The target is a phage protein from Pseudomonadaceae, possibly a single domain of it.

Target sequence: MATVTKITLNGQNHYNFGSECSEADAEGYREWIAQELAENFPGAEIEINEADSTYSVVVEIDDESYYDEARGLKDDVNVFCIDAWDRCPWDWVS

Starting minibinder sequence: SSEKELWKELRELVKEAFVAQKNIRIEEPDRSREIAEQAQDDIEEIAGIVMSQEREFDRIYELIDRIKSFYPDDERLQEILDRMREVAEELEAQ

The predicted pose of the binder on its target:
């Protein structure tokens, strides 16, 4: 059985998010997405970084030898993060 | 289409690519795993670029071409990737 042990989001900053996104809006998103990830992937360590990286979503799994399960979990996290962007209410965005 | 709508379409296409790639079966177990891992990594890199709306279009094109080379006979994935390229080219022209 494979389990997601850590999710890292990189590049979560207002420069990347767009010209209408303030630093406060980006901070709000970082806090919101951290909570969303914690609720949907219980037990995983959540790290949200402003700094850019080659990979915006990094998923660590306790046992990669469960190949099909590990692939599925990585896909699930990536899809969740993509959906989150469009699902976010952005109610702190001006 | 507006730039915002084009970015959203790219995000939707990336989600479709994860699903389509996950469902592909190749008869050689060891080669199938290696290909799937590399393709998943490439889709994940595109996902990060698109999620943060980074204008790294040359990299997106390179990754699309690599994924297409892994699954030359999968009509559904080829169609998704071709549409991704079309949308990305339109965004680049903005």
């Amino acid at each position: 059985m494979a389990t997601v042990t850590k999710i890292t989001l990189n590049g979560q900053n207002h420069y990347n998010f767009g010209s209408e996104c303030s630093e406060a809006d980006a901070e709000g998103y970082r806090e919101w997405i951290a909570q969303e990830l914690a609720e949907n992937f219980p037990g995983a360590e959540i790290e949200i970084n402003e700094a850019d990286s080659t990979y915006s979503v990094v998923v660590e799994i306790d046992d990669e030898s469960y190949y099909d399960e590990a692939r599925g979990l990585k896909d699930d996290v990536n899809v969740f993060c993509i959906d989150a962007w469009d699902r976010c209410p952005w109610d702190w965005v001006s | 289409s507006s730039e915002k709508e084009l970015w959203k379409e790219l995000r939707e296409l990336v989600k479709e690519a994860f699903v389509a790639q996950k469902n592909i079966r190749i008869e050689e177990p060891d080669r199938s795993r290696e290909i799937a891992e590399q393709a998943q990594d490439d889709i994940e890199e595109i996902a990060g670029i698109v999620m943060s709306q980074e204008r790294e279009f040359d990299r997106i094109y390179e990754l699309i071409d690599r994924i297409k080379s892994f699954y030359p006979d999968d009509e559904r994935l080829q169609e998704i990737l071709d549409r991704m390229r079309e949308v990305a080219e339109e965004l680049e022209a903005q």

All structures here are predicted, and every binding outcome is computed from them rather than measured.

Step 1 makes p.Arg11Tyr in the binder's first helix, where Arg11 lies against target Ile82 and Trp85 and forms a salt bridge with Asp86. In our computational screen, the mutation is predicted to weaken binding greatly. The binder has no reliable placement, so new contacts cannot be read. Tyrosine probably cannot replace a flexible side chain that offers both packing and positive charge. Arg11 stays.

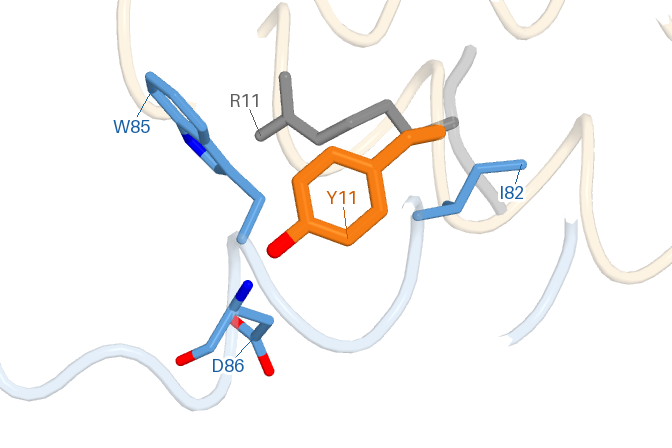
Binder p.Arg11Tyr, with the old side chain in gray, the new one in orange, and target Ile82, Trp85 and Asp86 in blue. Dashes in these pictures mark polar contacts in a single prediction; the description keeps to bonds found in a majority of the models.

Step 2 tries p.Arg11Phe, replacing the same arginine beside target Ile82, Trp85 and Asp86. Given this mutation, the binder is expected to bind far worse than the starting design. Its placement is again uncertain. Hydrophobic bulk seems a poor exchange for the salt bridge, with or without a hydroxyl on the ring.

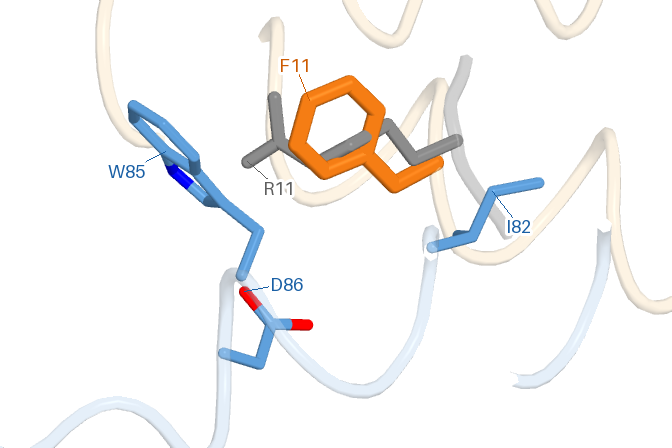
Binder p.Arg11Phe with target Ile82, Trp85 and Asp86.

Step 3 makes p.Phe18Ser in the first helix, where the ring rests on target Asp75, Asn78 and Val79. In this variant, predicted recognition of the target is much poorer than at the start. No dependable complex emerges, plausibly because a small polar side chain leaves that surface uncovered. Phe18 stays.

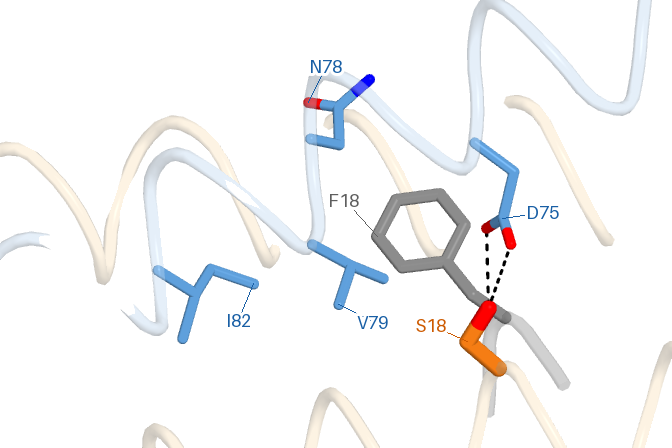
Binder p.Phe18Ser with target Asp75, Asn78, Val79 and Ile82.

Step 4 makes p.Glu44Ala in the second helix, where Glu44 sits near target Asp75. The mutation is predicted to strengthen binding, and this becomes the best design so far. Ala44 only grazes target Asn78, but salt bridges appear from binder Arg25 to target Asp75 and from binder Asp41 to target Arg71. Removing repulsion between the two carboxylates likely lets the surrounding charges pair up.

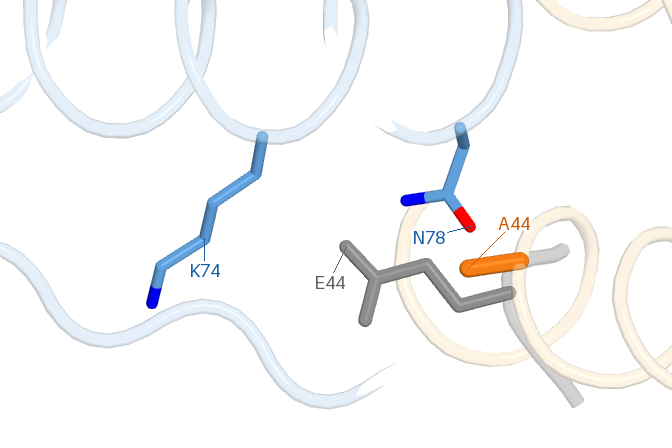
Binder p.Glu44Ala with target Lys74 and Asn78.

Step 5 combines p.Glu37Trp and p.Met51Tyr in the second helix. Binder Glu37 packs and hydrogen-bonds with target Tyr67 and Arg71, while binder Met51 rests on target Val57 and Cys81. With both mutations, the binder is expected to bind far worse than the best design so far. The model cannot place it with confidence. Either ring may be too bulky for its site, but their effects cannot be separated, and neither is kept.

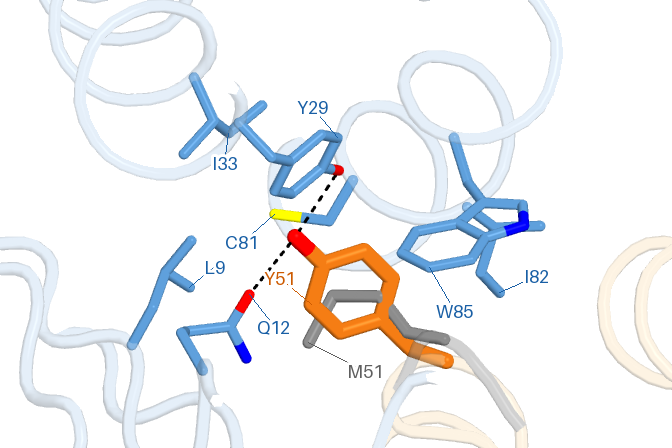
Binder p.Met51Tyr with target residues including Leu9, Cys81, Ile82 and Trp85.

Step 6 makes p.Ile49Leu at a second-helix position with no consistent target contact. Predicted recognition is essentially intact in this variant. Leu49 just brushes target Ser56, so exchanging similar hydrophobic side chains probably matters little at this margin. The mutation is not carried forward.

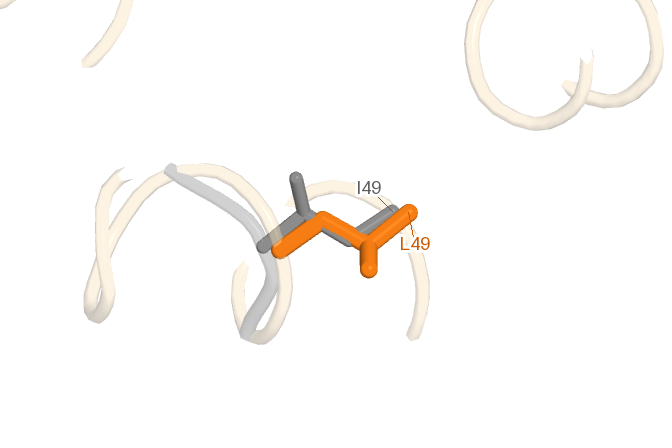
Binder p.Ile49Leu, with no target residue near enough to be drawn.

Step 7 pairs p.Arg25Gln with p.Glu45Met. Binder Arg25, in the first helix, forms a salt bridge with target Asp75, while binder Glu45, in the second, has no regular partner. In the screen, the pair is predicted to leave binding about unchanged. Gln25 loses the bridge, and Met45 settles against target Tyr55. A loss and a gain may cancel, or both may be minor. Neither mutation is adopted.

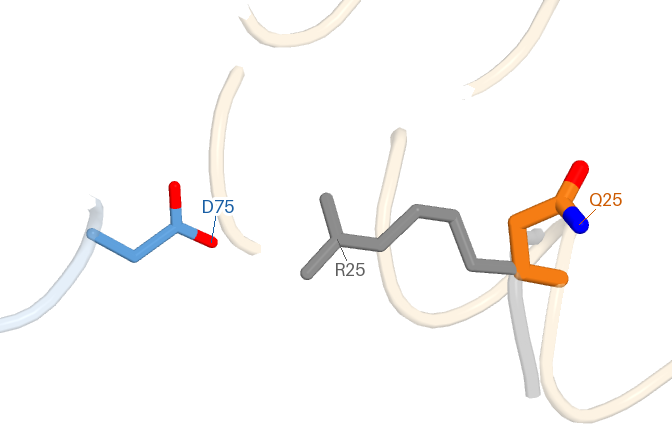
Binder p.Arg25Gln with target Asp75.

Step 8 makes p.Glu37Asp, shortening the second-helix residue that packs and hydrogen-bonds with target Tyr67 and Arg71. If the binder is given this mutation, it is expected to bind far better. Asp37 retains those contacts and adds a salt bridge with target Arg71, while binder Phe18 now reaches target Ile82. The shorter side chain likely holds its carboxylate in a better position for the arginine. The best design so far now carries p.Glu37Asp and p.Glu44Ala.

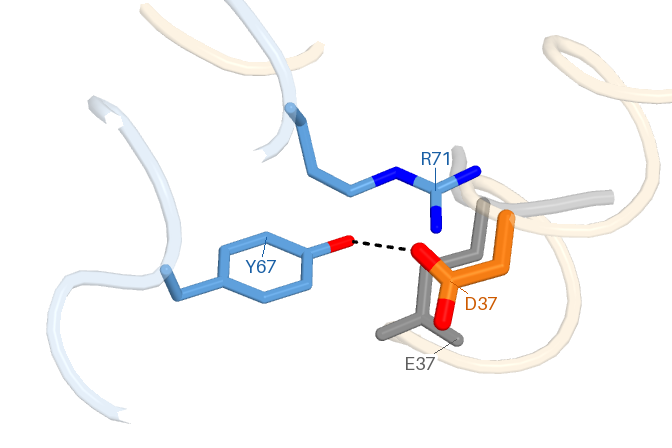
Binder p.Glu37Asp with target Tyr67 and Arg71.

Step 9 makes p.Arg33Glu early in the second helix, where Arg33 leans on target Tyr67. In this variant, modelled recognition is much poorer. Glu33 still touches the tyrosine and adds a backbone hydrogen bond, so the local contacts do not explain the drop. Farther away, binder Met51 leaves target Trp85 and binder Glu54 approaches target Asp52. Extra negative charge here may suit this acidic target poorly. Arg33 stays.

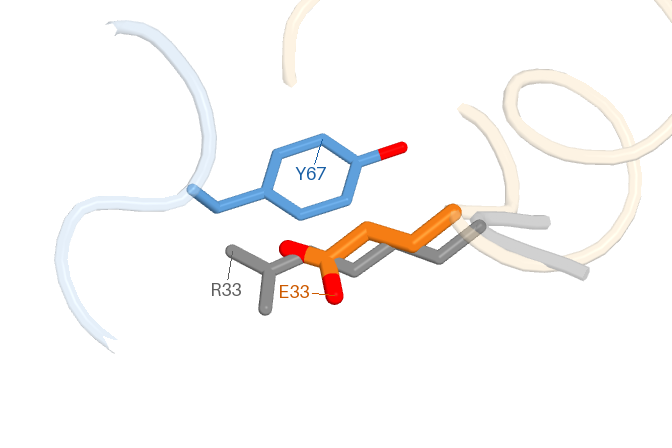
Binder p.Arg33Glu with target Tyr67.

Step 10 makes p.Arg11Asn, replacing the arginine that spans target Ile82, Trp85 and Asp86 and pairs with the aspartate's charge. The mutation is predicted to weaken binding and is set aside. Asn11 reaches only target Ile82. As with the aromatic replacements, the likely cost is the loss of a long, positively charged side chain.

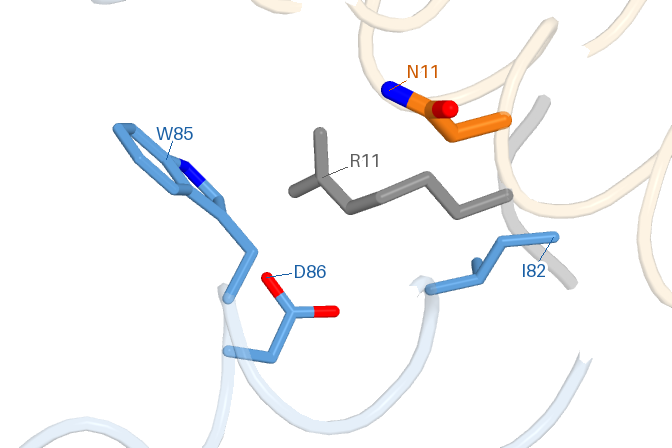
Binder p.Arg11Asn with target Ile82, Trp85 and Asp86.

Step 11 combines p.Gln21Glu and p.Glu54Lys. Binder Gln21, in the first helix, has no persistent contact at this stage, and binder Glu54, in the loop after the second helix, touches target Asn16. Given both mutations, the binder is expected to bind better, and both join the best design so far. Lys54 hydrogen-bonds to target Asn16 and forms a salt bridge with target Asp52, while binder Lys22 gains a bridge to target Asp76. Glu21 sits near the like charge of target Asp75. The loop's new charge pairing is a plausible reason, but neither mutation is tested alone.

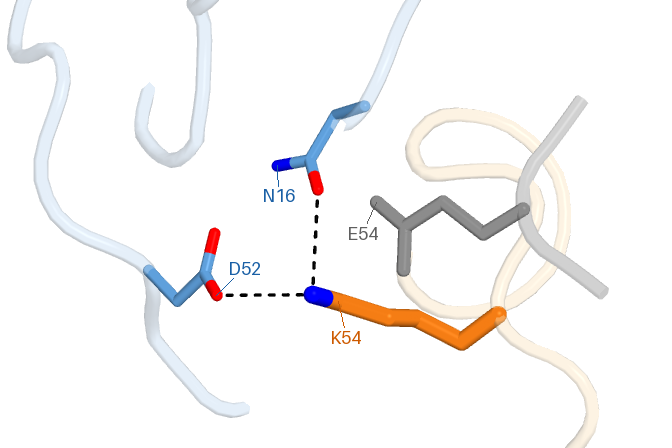
Binder p.Glu54Lys with target Asn16 and Asp52.

Step 12 makes p.Lys4Leu near the start of the first helix, where Lys4 lies against target Glu20 in a salt bridge. Predicted recognition is about the same in this variant. Leu4 makes no lasting contact, which suggests that the bridge contributes little, perhaps because it is exposed to water. Lys4 stays.

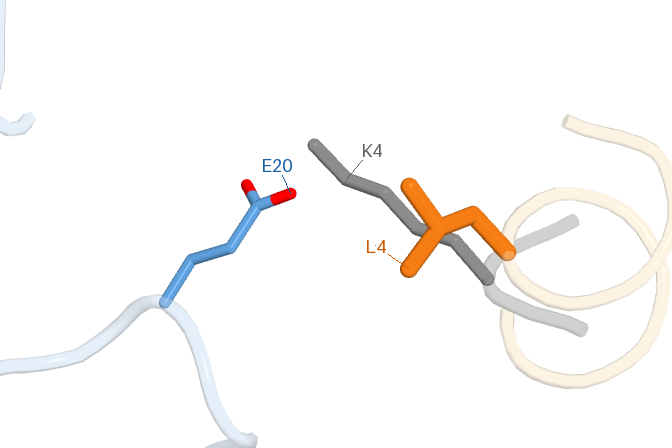
Binder p.Lys4Leu with target Glu20.

Step 13 combines p.Phe18Leu and p.Arg33Gln. Binder Phe18 covers target Asp75, Asn78, Val79 and Ile82, and binder Arg33 meets target Tyr67 through packing and a backbone hydrogen bond. In the screen, the pair is predicted to weaken binding sharply and is dropped. Leu18 retains only target Asn78 and Val79, Gln33 loses the hydrogen bond, and binder Lys22 loses its bridge to target Asp76. Reduced packing may contribute, though this step cannot apportion the loss.

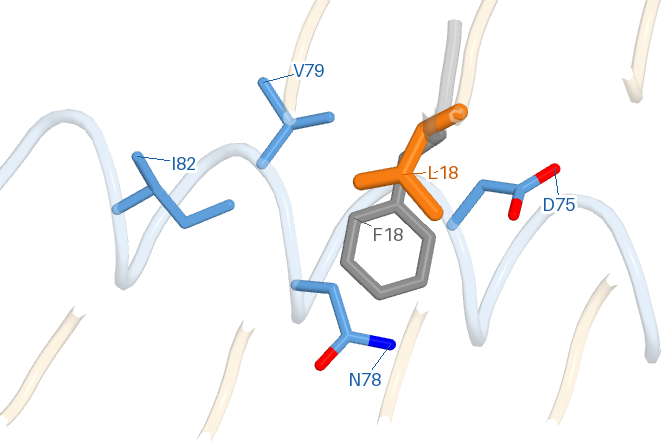
Binder p.Phe18Leu with target Asp75, Asn78, Val79 and Ile82.

Step 14 makes p.Arg11Glu and p.Lys22Trp in the first helix. Arg11 rests on target Ile82 and Trp85 and pairs with Asp86, while binder Lys22 rests on target Gly72 and Asp75 and pairs with Asp76. With these mutations, the binder is expected to bind far worse. Glu11 faces the like charge of target Asp86, and Trp22 lies on target Asp68, Arg71 and Gly72. The lost charge pairs probably outweigh that packing and a new bridge from binder Lys8 to target Asp86. Each mutation's share is unknown, and neither is kept.

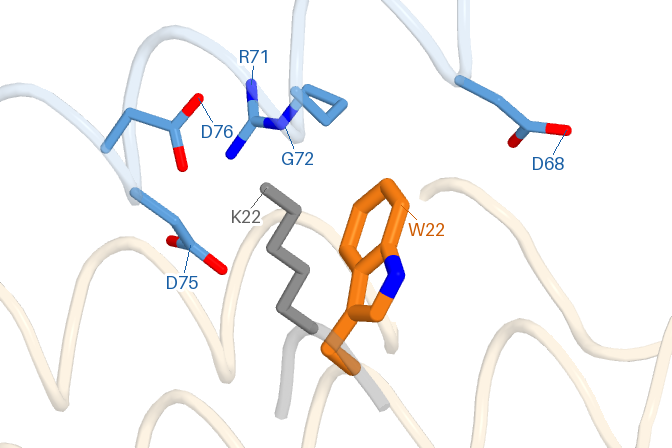
Binder p.Lys22Trp with target Asp68, Arg71, Gly72, Asp75 and Asp76.

Step 15 makes p.Lys22Ile alone, at the lysine that touches target Gly72 and Asp75 and bridges to Asp76. In this variant, computed recognition is much poorer. Ile22 touches only target Asp75, and binder Phe18 loses part of its packing. Like tryptophan, isoleucine cannot pair with a carboxylate, which likely matters on this acidic patch. Lys22 stays.

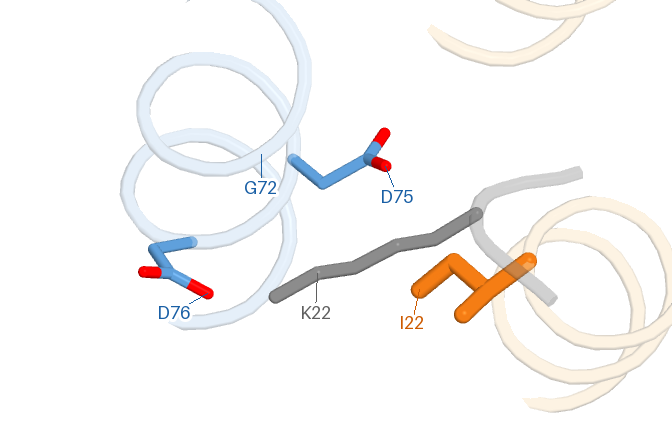
Binder p.Lys22Ile with target Gly72, Asp75 and Asp76.

Step 16 combines p.Phe18Asn and p.Ala36Tyr. Phe18 lies across target Asp75, Asn78, Val79 and Ile82, while binder Ala36, in the second helix, only skims target Tyr67. The pair is predicted to weaken binding greatly and is discarded. Asn18 scarcely reaches target Asp75 and Val79, and binder Tyr36 finds no stable partner. Loss of the phenyl ring is a plausible cause, as with serine, although the tyrosine may also contribute.

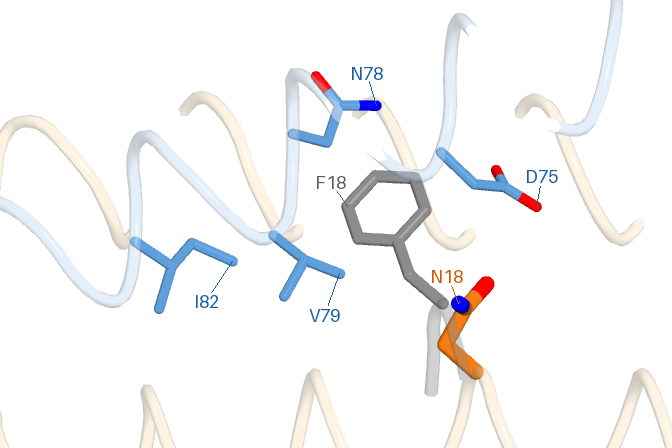
Binder p.Phe18Asn with target Asp75, Asn78, Val79 and Ile82.

Step 17 makes p.Lys15Leu in the first helix, where Lys15 runs along target Val79 and Ile82 and ends in a salt bridge with Asp83. Given this mutation, the binder is expected to bind far worse. Leu15 preserves the hydrophobic contacts but loses the bridge, and binder Phe18 slips off target Asp75 and Ile82. The site appears to need lysine's charged tip as well as its hydrocarbon stem. Lys15 stays.

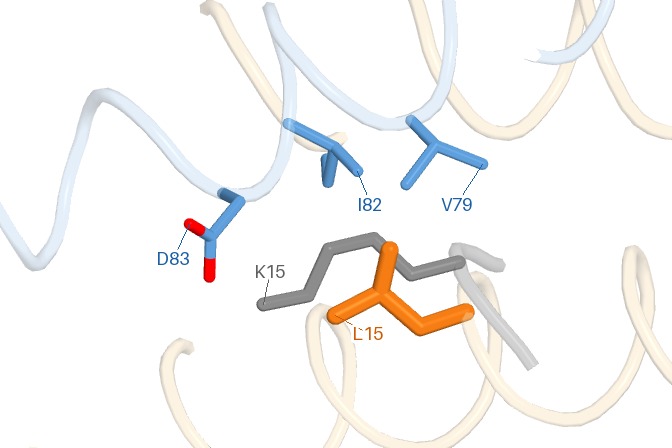
Binder p.Lys15Leu with target Val79, Ile82 and Asp83.

Step 18 makes p.Asp37Glu, lengthening the residue that hydrogen-bonds to target Tyr67 and forms a salt bridge with target Arg71. In this variant, predicted recognition is much poorer. Glu37 still touches both residues but lacks the bridge. This mirrors step 8 and supports the inference that the exact placement of the charge matters. Asp37 stays.

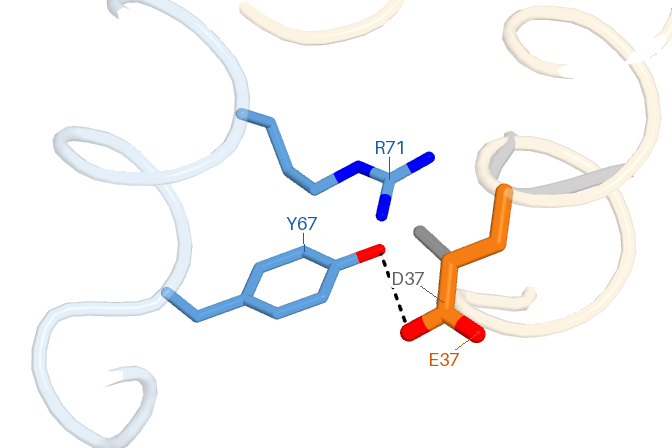
Binder p.Asp37Glu with target Tyr67 and Arg71.

Step 19 makes p.Phe18Leu alone, replacing the ring over target Asp75, Asn78, Val79 and Ile82. In the screen, it is predicted to weaken binding greatly, so Phe18 stays. Leu18 makes only glancing contact with those residues, suggesting that hydrophobicity is insufficient without the ring's broad face. This mutation could by itself account for the drop in step 13, leaving the effect of p.Arg33Gln unresolved.

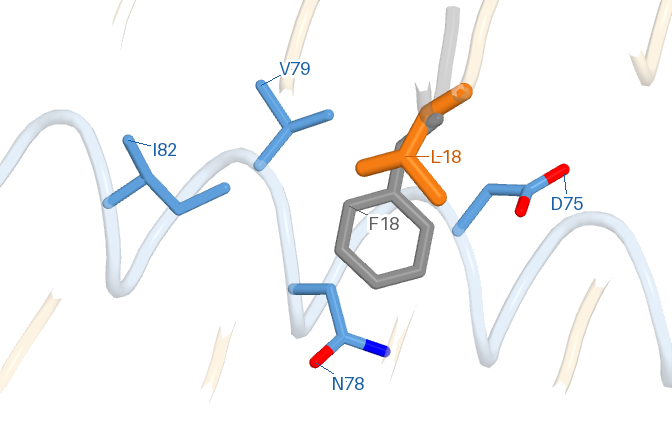
Binder p.Phe18Leu with target Asp75, Asn78, Val79 and Ile82.

The best design overall comes from step 11 and carries p.Gln21Glu, p.Glu37Asp, p.Glu44Ala and p.Glu54Lys. Its interface is modelled with confidence, and it is predicted to bind far better than the starting design.

Final sequence: SSEKELWKELRELVKEAFVAEKNIRIEEPDRSREIADQAQDDIAEIAGIVMSQKREFDRIYELIDRIKSFYPDDERLQEILDRMREVAEELEAQ

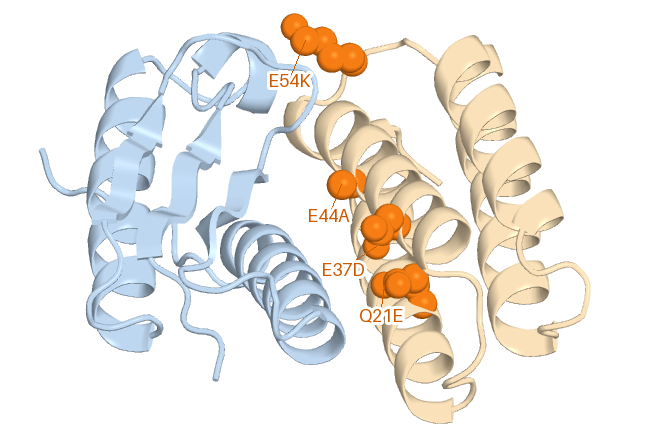
The final complex, with the target in pale blue, the binder in pale orange, and side chains that differ from the start as orange spheres.

Against this target, the predictions favor a first helix that combines packing with positive charge. Binder Arg11, Lys15 and Lys22 pair with target Asp86, Asp83 and Asp76, respectively, while their long stems lie along the surface. Among them, binder position 18 does best with the broad ring of phenylalanine, covering target Asp75, Asn78, Val79 and Ile82.

On the binder's second helix, the predictions favor a short acidic Asp37 facing target Arg71, a small neutral Ala44 in place of an acid near target Asp75, and arginine over glutamate at position 33 beside target Tyr67. A loop Lys54 near target Asp52 also looks favorable, though it is tested only alongside binder Glu21. The mutations tried at binder positions 4 and 49, and at 25 and 45 together, make little predicted difference.

The predictions disfavor removing the positive charge at binder positions 11, 15 or 22, shrinking Phe18, lengthening Asp37, or placing large aromatic rings at 37 and 51 together.